# Binding the IrrE N-terminal-like domain protein of Bifidobacterium magnum

This site asks a binder to cover a hydrophobic patch of tryptophan, leucine, valine and cysteine while satisfying the threonines, serines and backbone groups around it, which are costly to bury without hydrogen-bond partners. The target is the IrrE N-terminal-like domain-containing protein from Bifidobacterium magnum, and the binder is a 93-residue miniprotein that meets it with four strands and a C-terminal tail. All structures and outcomes here are computed, with no experiment behind them.

Target sequence: MRAAYSNVSGLTIATSRHLPNGWCGVYCKATKTILLDERLTYTAKRCTLTHELIHWMRGDDNCDEESERRTRELTALTLIGVEEYAQLEEQYSGNIWRIADELDVIPSIVRDFCTHCANHPEMRCDVWSR

Starting binder: PSVEERVRQIMAALRRSRSSDGSPDDQASRFYEELKEAIRRVLGPDGELEPVDEGNDKQKALLALDDSLVIFVFDKKTGETQAVILTRKDPLN

A model of the two together, with the target as the first chain:
């Protein structure tokens, strides 16, 4: 968890074993609460927490498909550096599982990063680094 | 009854039974037990209410109900209670 986000006044970050089936995490704007499924691996918790933190920063509330898509894009850009990815793609070309392992992210993050890069081959999106 | 109607009934039961005695800390300490009793009255036996560890200003509890998650909150500063119902917007598969 990034320290700069974990201590913002009023935001609760917690885990639960009792989230509805299929929920990895959730952000609730009305109560300023992020919940993660306690049963996730450490890597999956980190990825999911990043995703929910981005919802929090964007002010999302029970978001529609477009907001979720944008959040997935931003999550991938936050967790994956362009230069590091380029080196791993050169070494493991197309092996998303191996690349995800090396980056310590879940495979869907790599997939979302690849989708972004395919749509923006000339851009570096450093949203969170700036 | 819908998740919304059951939650409204729980909150109404909680408001009728909730004690305003004592300090805000005393009221917060009773929140979970009073909420459990309200849930029992509306839903019958219920062992699934889960407290959430957090800071000093609010007490929160979670109830999974059908395919929804309900977050109950007591705010020590205002003395108010609220409930928020979360439902997954699109099914994933």
């Amino acid at each position: 968890m990034r320290a700069a986000y974990s201590n913002v006044s009023g935001l609760t970050i917690a885990t639960s074993r009792h989230l509805p089936n299929g929920w990895c995490g959730v952000y609730c704007k009305a109560t300023k609460t992020i919940l993660l499924d306690e049963r996730l691996t450490y890597t999956a918790k980190r990825c999911t927490l990043t995703h929910e933190l981005i919802h929090w920063m964007r002010g999302d509330d029970n978001c529609d498909e477009e907001s979720e898509r944008r959040t997935r894009e931003l999550t991938a850009l936050t967790l994956i550096g362009v230069e590091e990815y380029a080196q791993l793609e050169e070494q493991y070309s197309g092996n998303i599982w191996r690349i995800a392992d090396e980056l310590d992210v879940i495979p869907s993050i790599v997939r979302d990063f690849c989708t972004h890069c395919a749509n923006h081959p000339e851009m570096r999106c450093d949203v969170w680094s700036r | 009854p819908s998740v919304e109607e059951r939650v409204r009934q729980i909150m109404a039961a909680l408001r009728r039974s909730r004690s305003s005695d004592g300090s805000p800390d005393d009221q917060a300490s009773r929140f979970y037990e009073e909420l459990k009793e309200a849930i029992r009255r509306v839903l019958g036996p219920d062992g699934e209410l889960e407290p959430v560890d957090e800071g000093n200003d609010k007490q929160k509890a979670l109830l999974a109900l059908d395919d929804s998650l309900v977050i109950f909150v007591f705010d020590k500063k205002t003395g108010e209670t609220q409930a928020v119902i979360l439902t997954r917007k699109d099914p994933l598969n």

Each candidate is made from the baseline, the best design so far, and compared with it. Target residues are always labelled as such; all others belong to the binder.

## The sheet face and its rim

Candidate 1 combines L86M and R88I and ranks far worse. In the baseline, L86 on the fourth strand rests against target W23, V26 and C28, and R88 in the following loop also leans on that tryptophan. The mutant cannot be placed reliably on the target. Disturbance of this patch is a plausible cause, but neither mutation can be singled out.

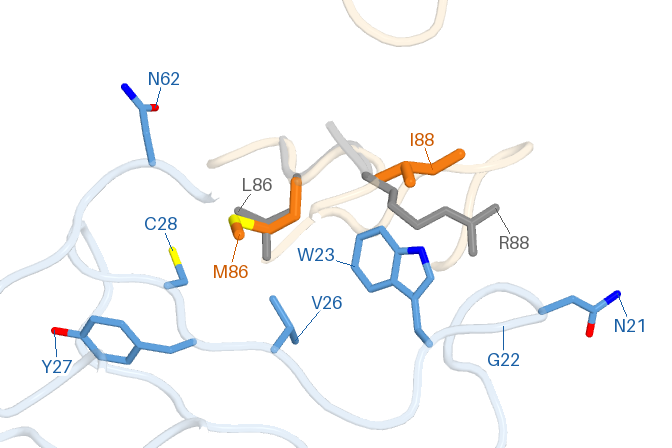
L86M and R88I near target W23, V26 and C28, with old side chains gray, new ones orange and target residues blue. Only one of the repeated predictions is pictured each time, with dashes for its possible hydrogen bonds; only those that persist from model to model count as bonds in the text.

With L62F and D67K, predicted affinity falls. On the second strand, L62 touches target L35, and phenylalanine also reaches target T33. Loop position 67 only grazes target P20 and W23 with either charge. The binder shifts, gaining contacts around its first strand while V84 loses target C28 and L86 loses target W23. The larger ring may tilt the sheet away from the patch.

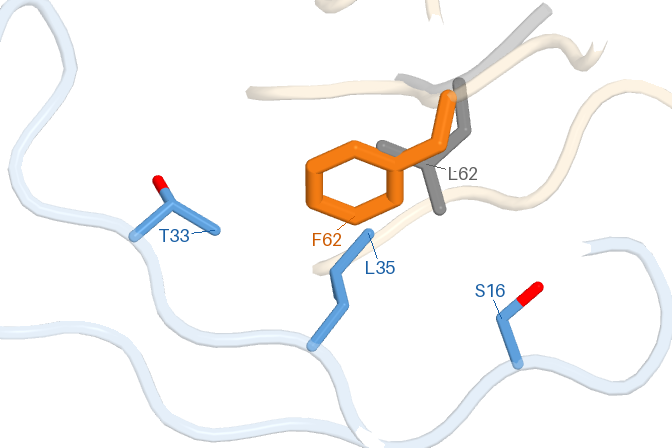
L62F beside target S16, T33 and L35.

Candidate 3, E34L with D53Y, brings a predicted gain and becomes the baseline. D53 on the first strand hardly reaches target T12, whereas tyrosine lies against target A4, S6 and T12 and hydrogen-bonds to the serine. A ring with a hydroxyl suits such a partly polar surface. Helical position 34 makes no lasting target contact before or after, so D53Y is the likelier contributor, though it is not tested alone.

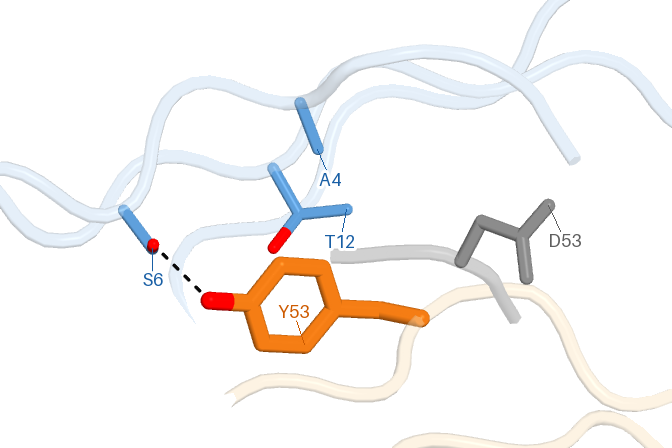
D53Y with target A4, S6 and T12.

K60E and T87I together are predicted to diminish binding. K60 on the second strand hydrogen-bonds to target T12 and T33 and to the backbone of target T31 and K32. Glutamate keeps the first two bonds and loses the backbone pair, probably because a carboxylate cannot donate to carbonyls as lysine does. Position 87 stays at the fringe of target W23, and L92 loses contact with target T48.

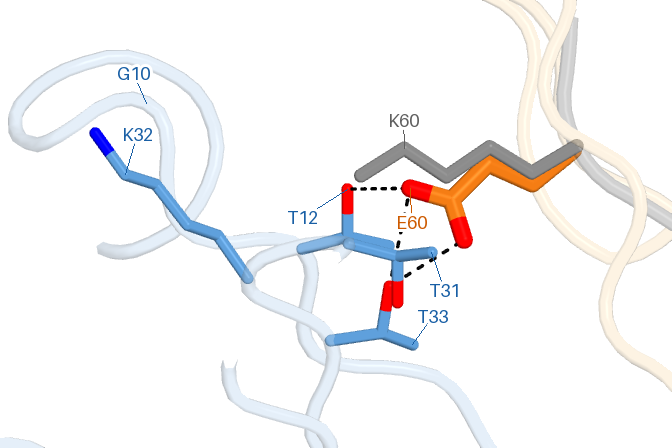
K60E among target T12, T31, K32 and T33.

## The loops and the tryptophan patch

Candidate 5 carries three loop mutations, E48Q, R88H and P91S, and ranks better, so all three are kept. Q48 turns a marginal contact with target H18 into a hydrogen bond. H88 largely lets go of target W23, and S91 gives up the proline's contact with target H51 to sit loosely near target E68 and R72. The new bond may help, but with packing lost twice, the contacts explain the gain only in part.

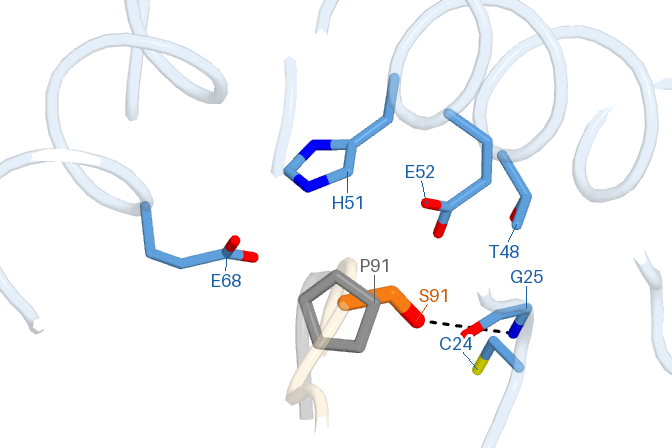
P91S near target H51 and E68.

E50Y, V52K and L69M produce a large predicted loss. In the baseline, E50 hydrogen-bonds to target S16, V52 skims target T12 and A14, and L69 on the third strand nestles against target L19, P20 and W23. No dependable arrangement emerges for the mutant. A polar anchor and a hydrophobic contact change at once, so the cause stays open.

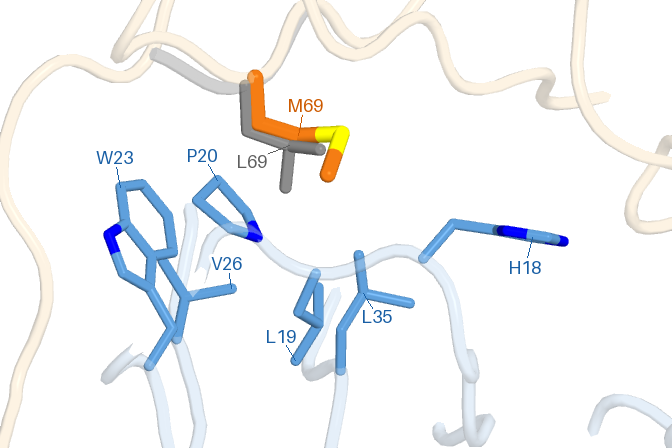
L69M against target L19, P20 and W23.

Predicted affinity falls steeply for candidate 7, L69F with L86T. Both original leucines touch target W23, and without them the binder's position is uncertain. Phenylalanine may crowd one side of the patch, while the smaller, more polar threonine may cover the other poorly.

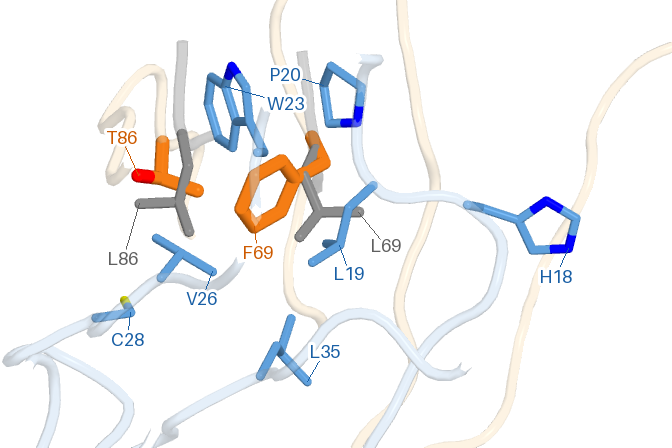
L69F and L86T around target L19, W23, V26 and C28.

L86I with K89P leaves predicted affinity about level, and the baseline stands. Isoleucine keeps the leucine's contacts with target W23, V26 and C28, as a hydrophobe of the same size might. Proline settles against target W23, which the lysine only brushes, and neighbouring D90 gains a hydrogen bond to the backbone of target Y27. These additions bring no clear advantage.

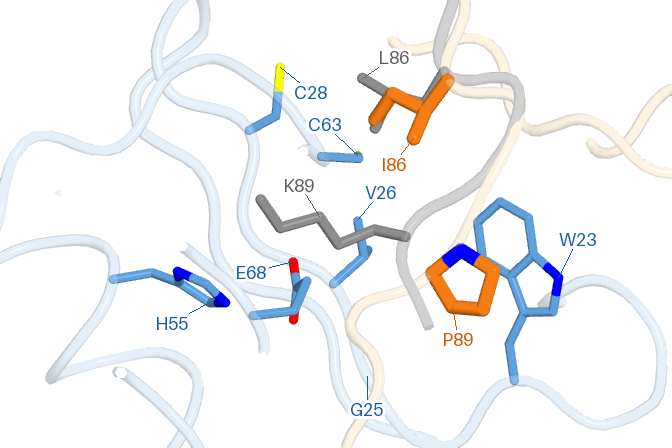
L86I and K89P by target W23, V26 and C28.

Candidate 9, A64L with L69I, ranks about the same and is not adopted. L64 extends from the second strand onto target H18 and L19, which alanine is too short to cover. I69 keeps target P20 and W23 but trades target L19 for L35. K60 exchanges its bond to target T33 for one to the backbone of target G10, so gains and losses may cancel.

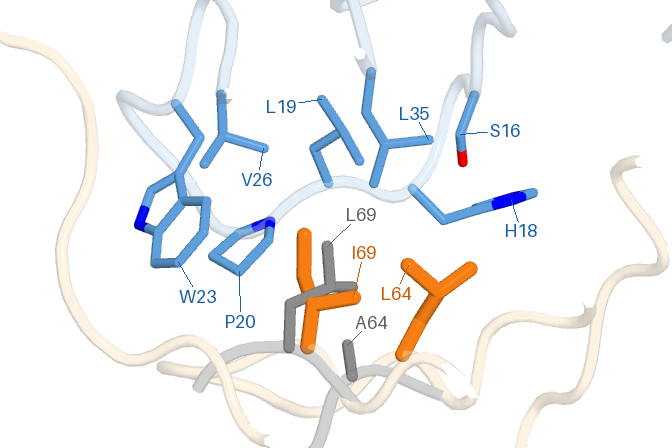
L69I and A64L with target H18, L19, P20, W23 and L35.

The combination of Q48Y, T87I and H88Q ranks far worse. It replaces the glutamine that bonds to target H18, along with two loop residues that only skirt target W23. The resulting complex is too uncertain to read, and those few baseline contacts do not explain so large a drop.

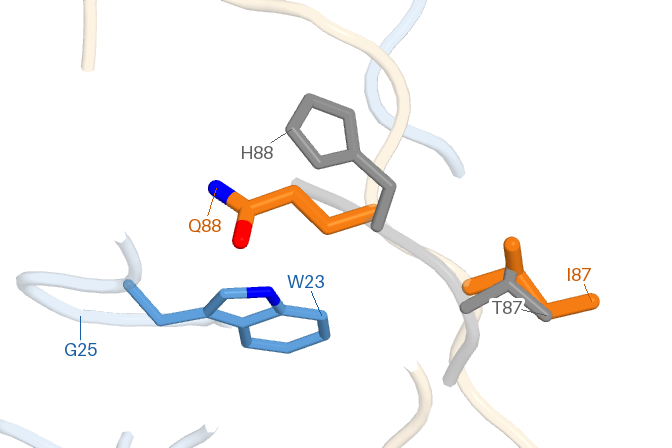
H88Q and T87I near target W23 and G25.

## The polar margins

Candidate 11 introduces Q82L and D90H, with a large predicted loss. Q82 lies at the edge of target A30 and T31, and D90 at the edge of target H51 and E68. The mutant has no trustworthy placement. Histidine might be too bulky at position 90, but such faint contacts leave the reason unresolved.

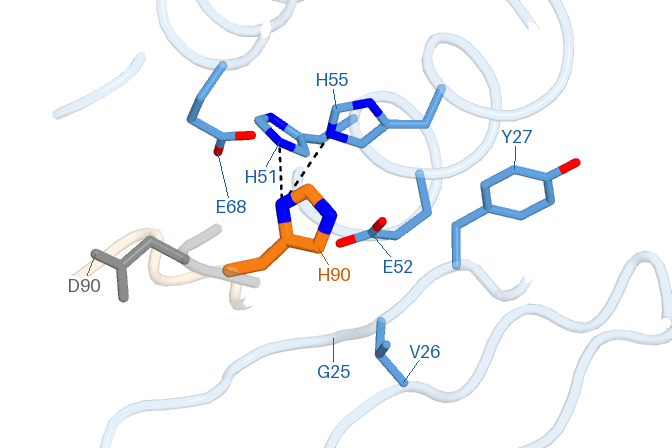
D90H near target H51, E52 and E68.

E50A with Y53E is predicted to diminish binding sharply. A50 touches target H18 but cannot reproduce the glutamate's hydrogen bond to target S16, and E53 loses the ring's close fit against target T12. K60 also packs less against that threonine, and L86 loses target V26. Weakening two first-strand contacts appears to loosen the wider sheet.

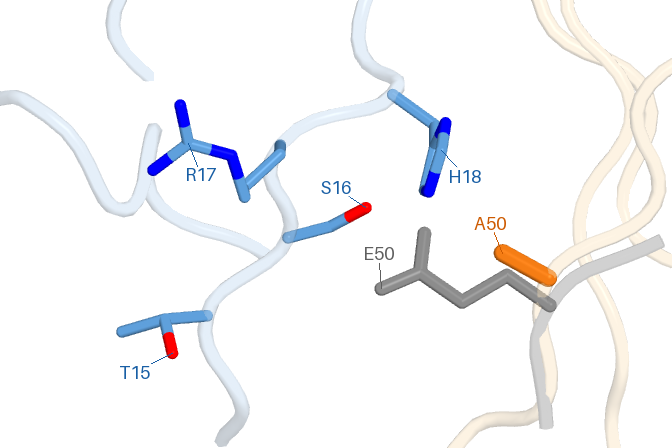
E50A beside target S16 and H18.

Candidate 13, with V52N, L86M and S91N, ranks far worse. N52 drifts from target T12 and A14 toward target M1, and adjacent Y53 comes off target T12. M86 keeps target W23 and C28 but misses target V26. A new hydrogen bond from the backbone of N91 to target R72 apparently cannot offset the lost packing. Both candidates containing L86M fare badly, though neither isolates it.

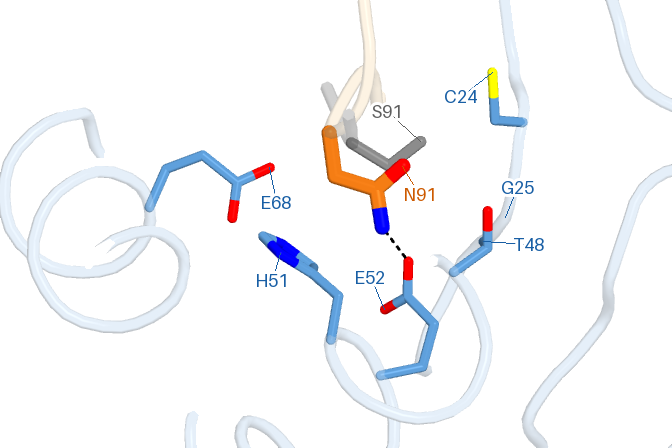
S91N near target T48, H51 and E68.

## The tail and its neighbouring strands

Predicted affinity falls with L69M and D90A. Methionine retains the leucine's partners, target L19, P20 and W23, while position 90 moves from the fringe of target H51 and E68 to that of target G25. Elsewhere, E50 packs less against target S16 and V84 loses target A30. Methionine's flexibility or the missing polar group at 90 could be responsible; the contacts do not distinguish them.

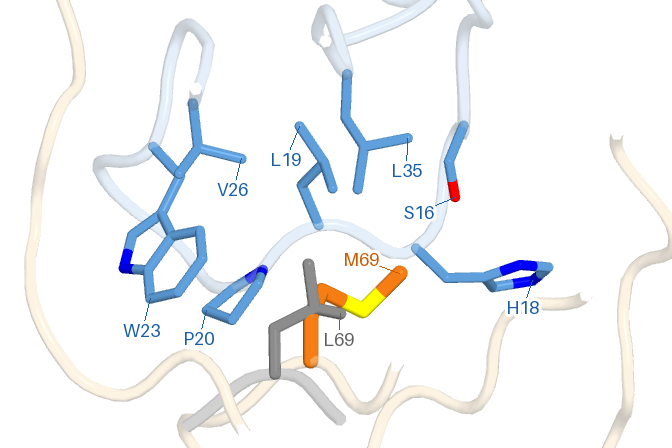
L69M with target S16, L19, P20 and W23.

Candidate 15 makes S68L, I71L and S91Q and shows a predicted loss. I71 on the third strand spans target C28, T31 and T33, but leucine misses the cysteine. L68 loses the serine's slight contact with target P20, and Q91 moves away from target E68 and R72 to graze target G22 and C24. L69 and L86 each lose a hydrophobic partner too, which suggests a less snug fit across the patch.

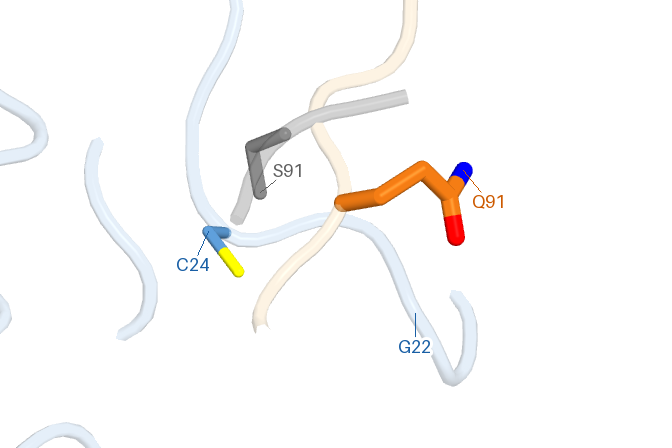
S91Q near target G22 and C24, with the old binder overlaid on the new pose.

With K89P and D90S, predicted affinity rises, and the pair enters the baseline. Two loosely engaged residues acquire definite contacts: P89 rests on target W23, while S90 forms a backbone-to-backbone hydrogen bond with target G25 and also bonds to target E52. A small hydroxyl can donate to a glutamate that aspartate would tend to repel. Since K89P gives no gain alongside L86I, serine probably matters, perhaps helped by proline stiffening the tail.

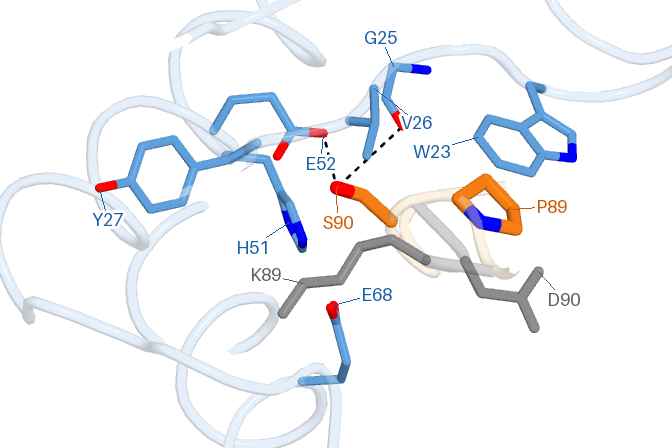
D90S and K89P with target W23, G25 and E52.

Candidate 17, L62V with L86I, makes little difference to predicted binding and is set aside. The shorter V62 mostly withdraws from target L35, but V52 picks up that contact and may compensate. I86 again preserves the contacts with target W23, V26 and C28.

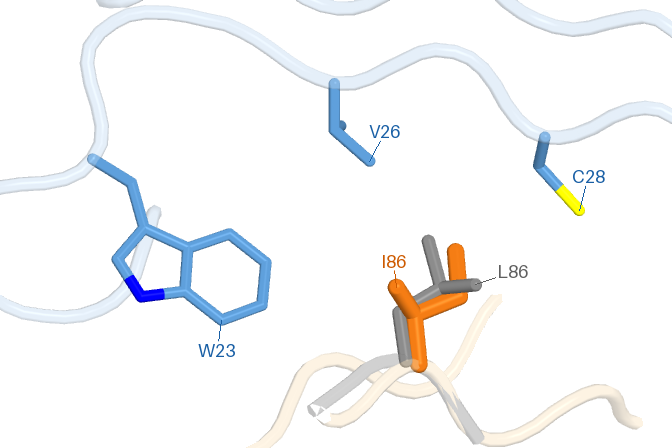
L86I against target W23, V26 and C28.

Q82E and L92R rank about level with the baseline, which is retained. Position 82 remains peripheral, near target A30. L92 lies against target C47, T48 and H51, whereas arginine leaves that helix and hovers by target N21 to C24. S91 gains backbone hydrogen bonds with target C24 and G25, so the tail may have a second, comparably favorable arrangement.

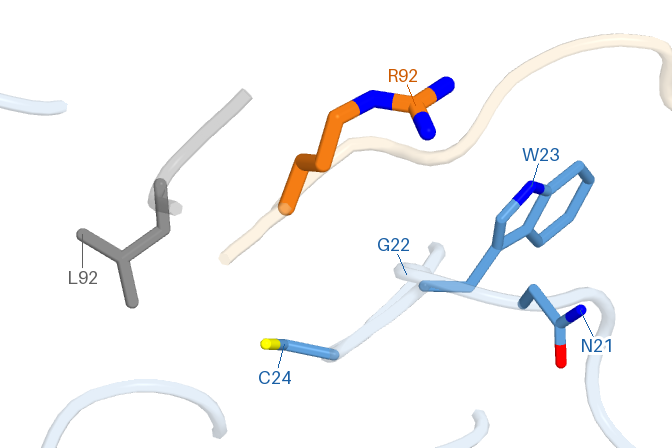
L92R near target N21, G22, W23 and C24, with the old binder overlaid on the new pose.

## The whole interface

The best design is candidate 16, which carries E34L, E48Q, D53Y, R88H, K89P, D90S and P91S. It ranks far better than the starting binder, and its interface is predicted with confidence.

Final binder: PSVEERVRQIMAALRRSRSSDGSPDDQASRFYELLKEAIRRVLGPDGQLEPVYEGNDKQKALLALDDSLVIFVFDKKTGETQAVILTHPSSLN

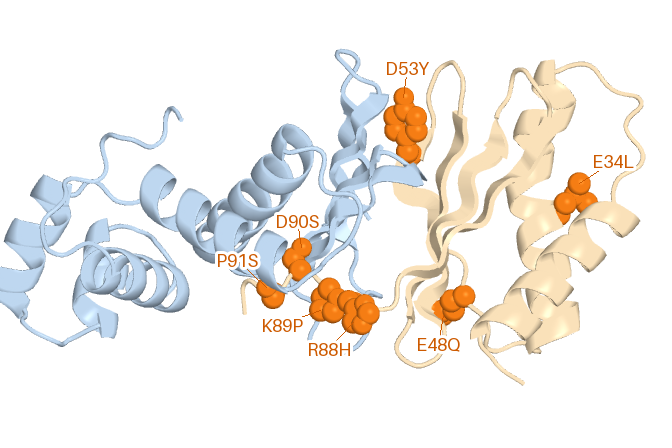
The final complex, with the target pale blue, the binder pale orange and side chains that differ from the start as orange spheres.

The predictions favor a centre of branched aliphatic side chains: L69 and L86 around target W23, L62 on target L35, and I71, V73 and V84 around target T31. Isoleucine at 69 or 86 and valine at 62 appear tolerated. Candidates with phenylalanine at 62 or 69, methionine at 69 or 86, or threonine at 86 all rank lower, although each carries other mutations.

At the rim, the models favor matched hydrogen bonding, with glutamate at 50 for target S16 and lysine at 60 for the target's threonines and backbone, plus a tyrosine at 53 to cover target T12. Glutamate at 53 or 60 and removal of E50 look best avoided. In the tail, they favor proline at 89 on target W23 followed by a small hydrogen-bond donor at 90 for target E52, where histidine and alanine both accompany predicted losses. L92 covers the nearby target helix but seems replaceable.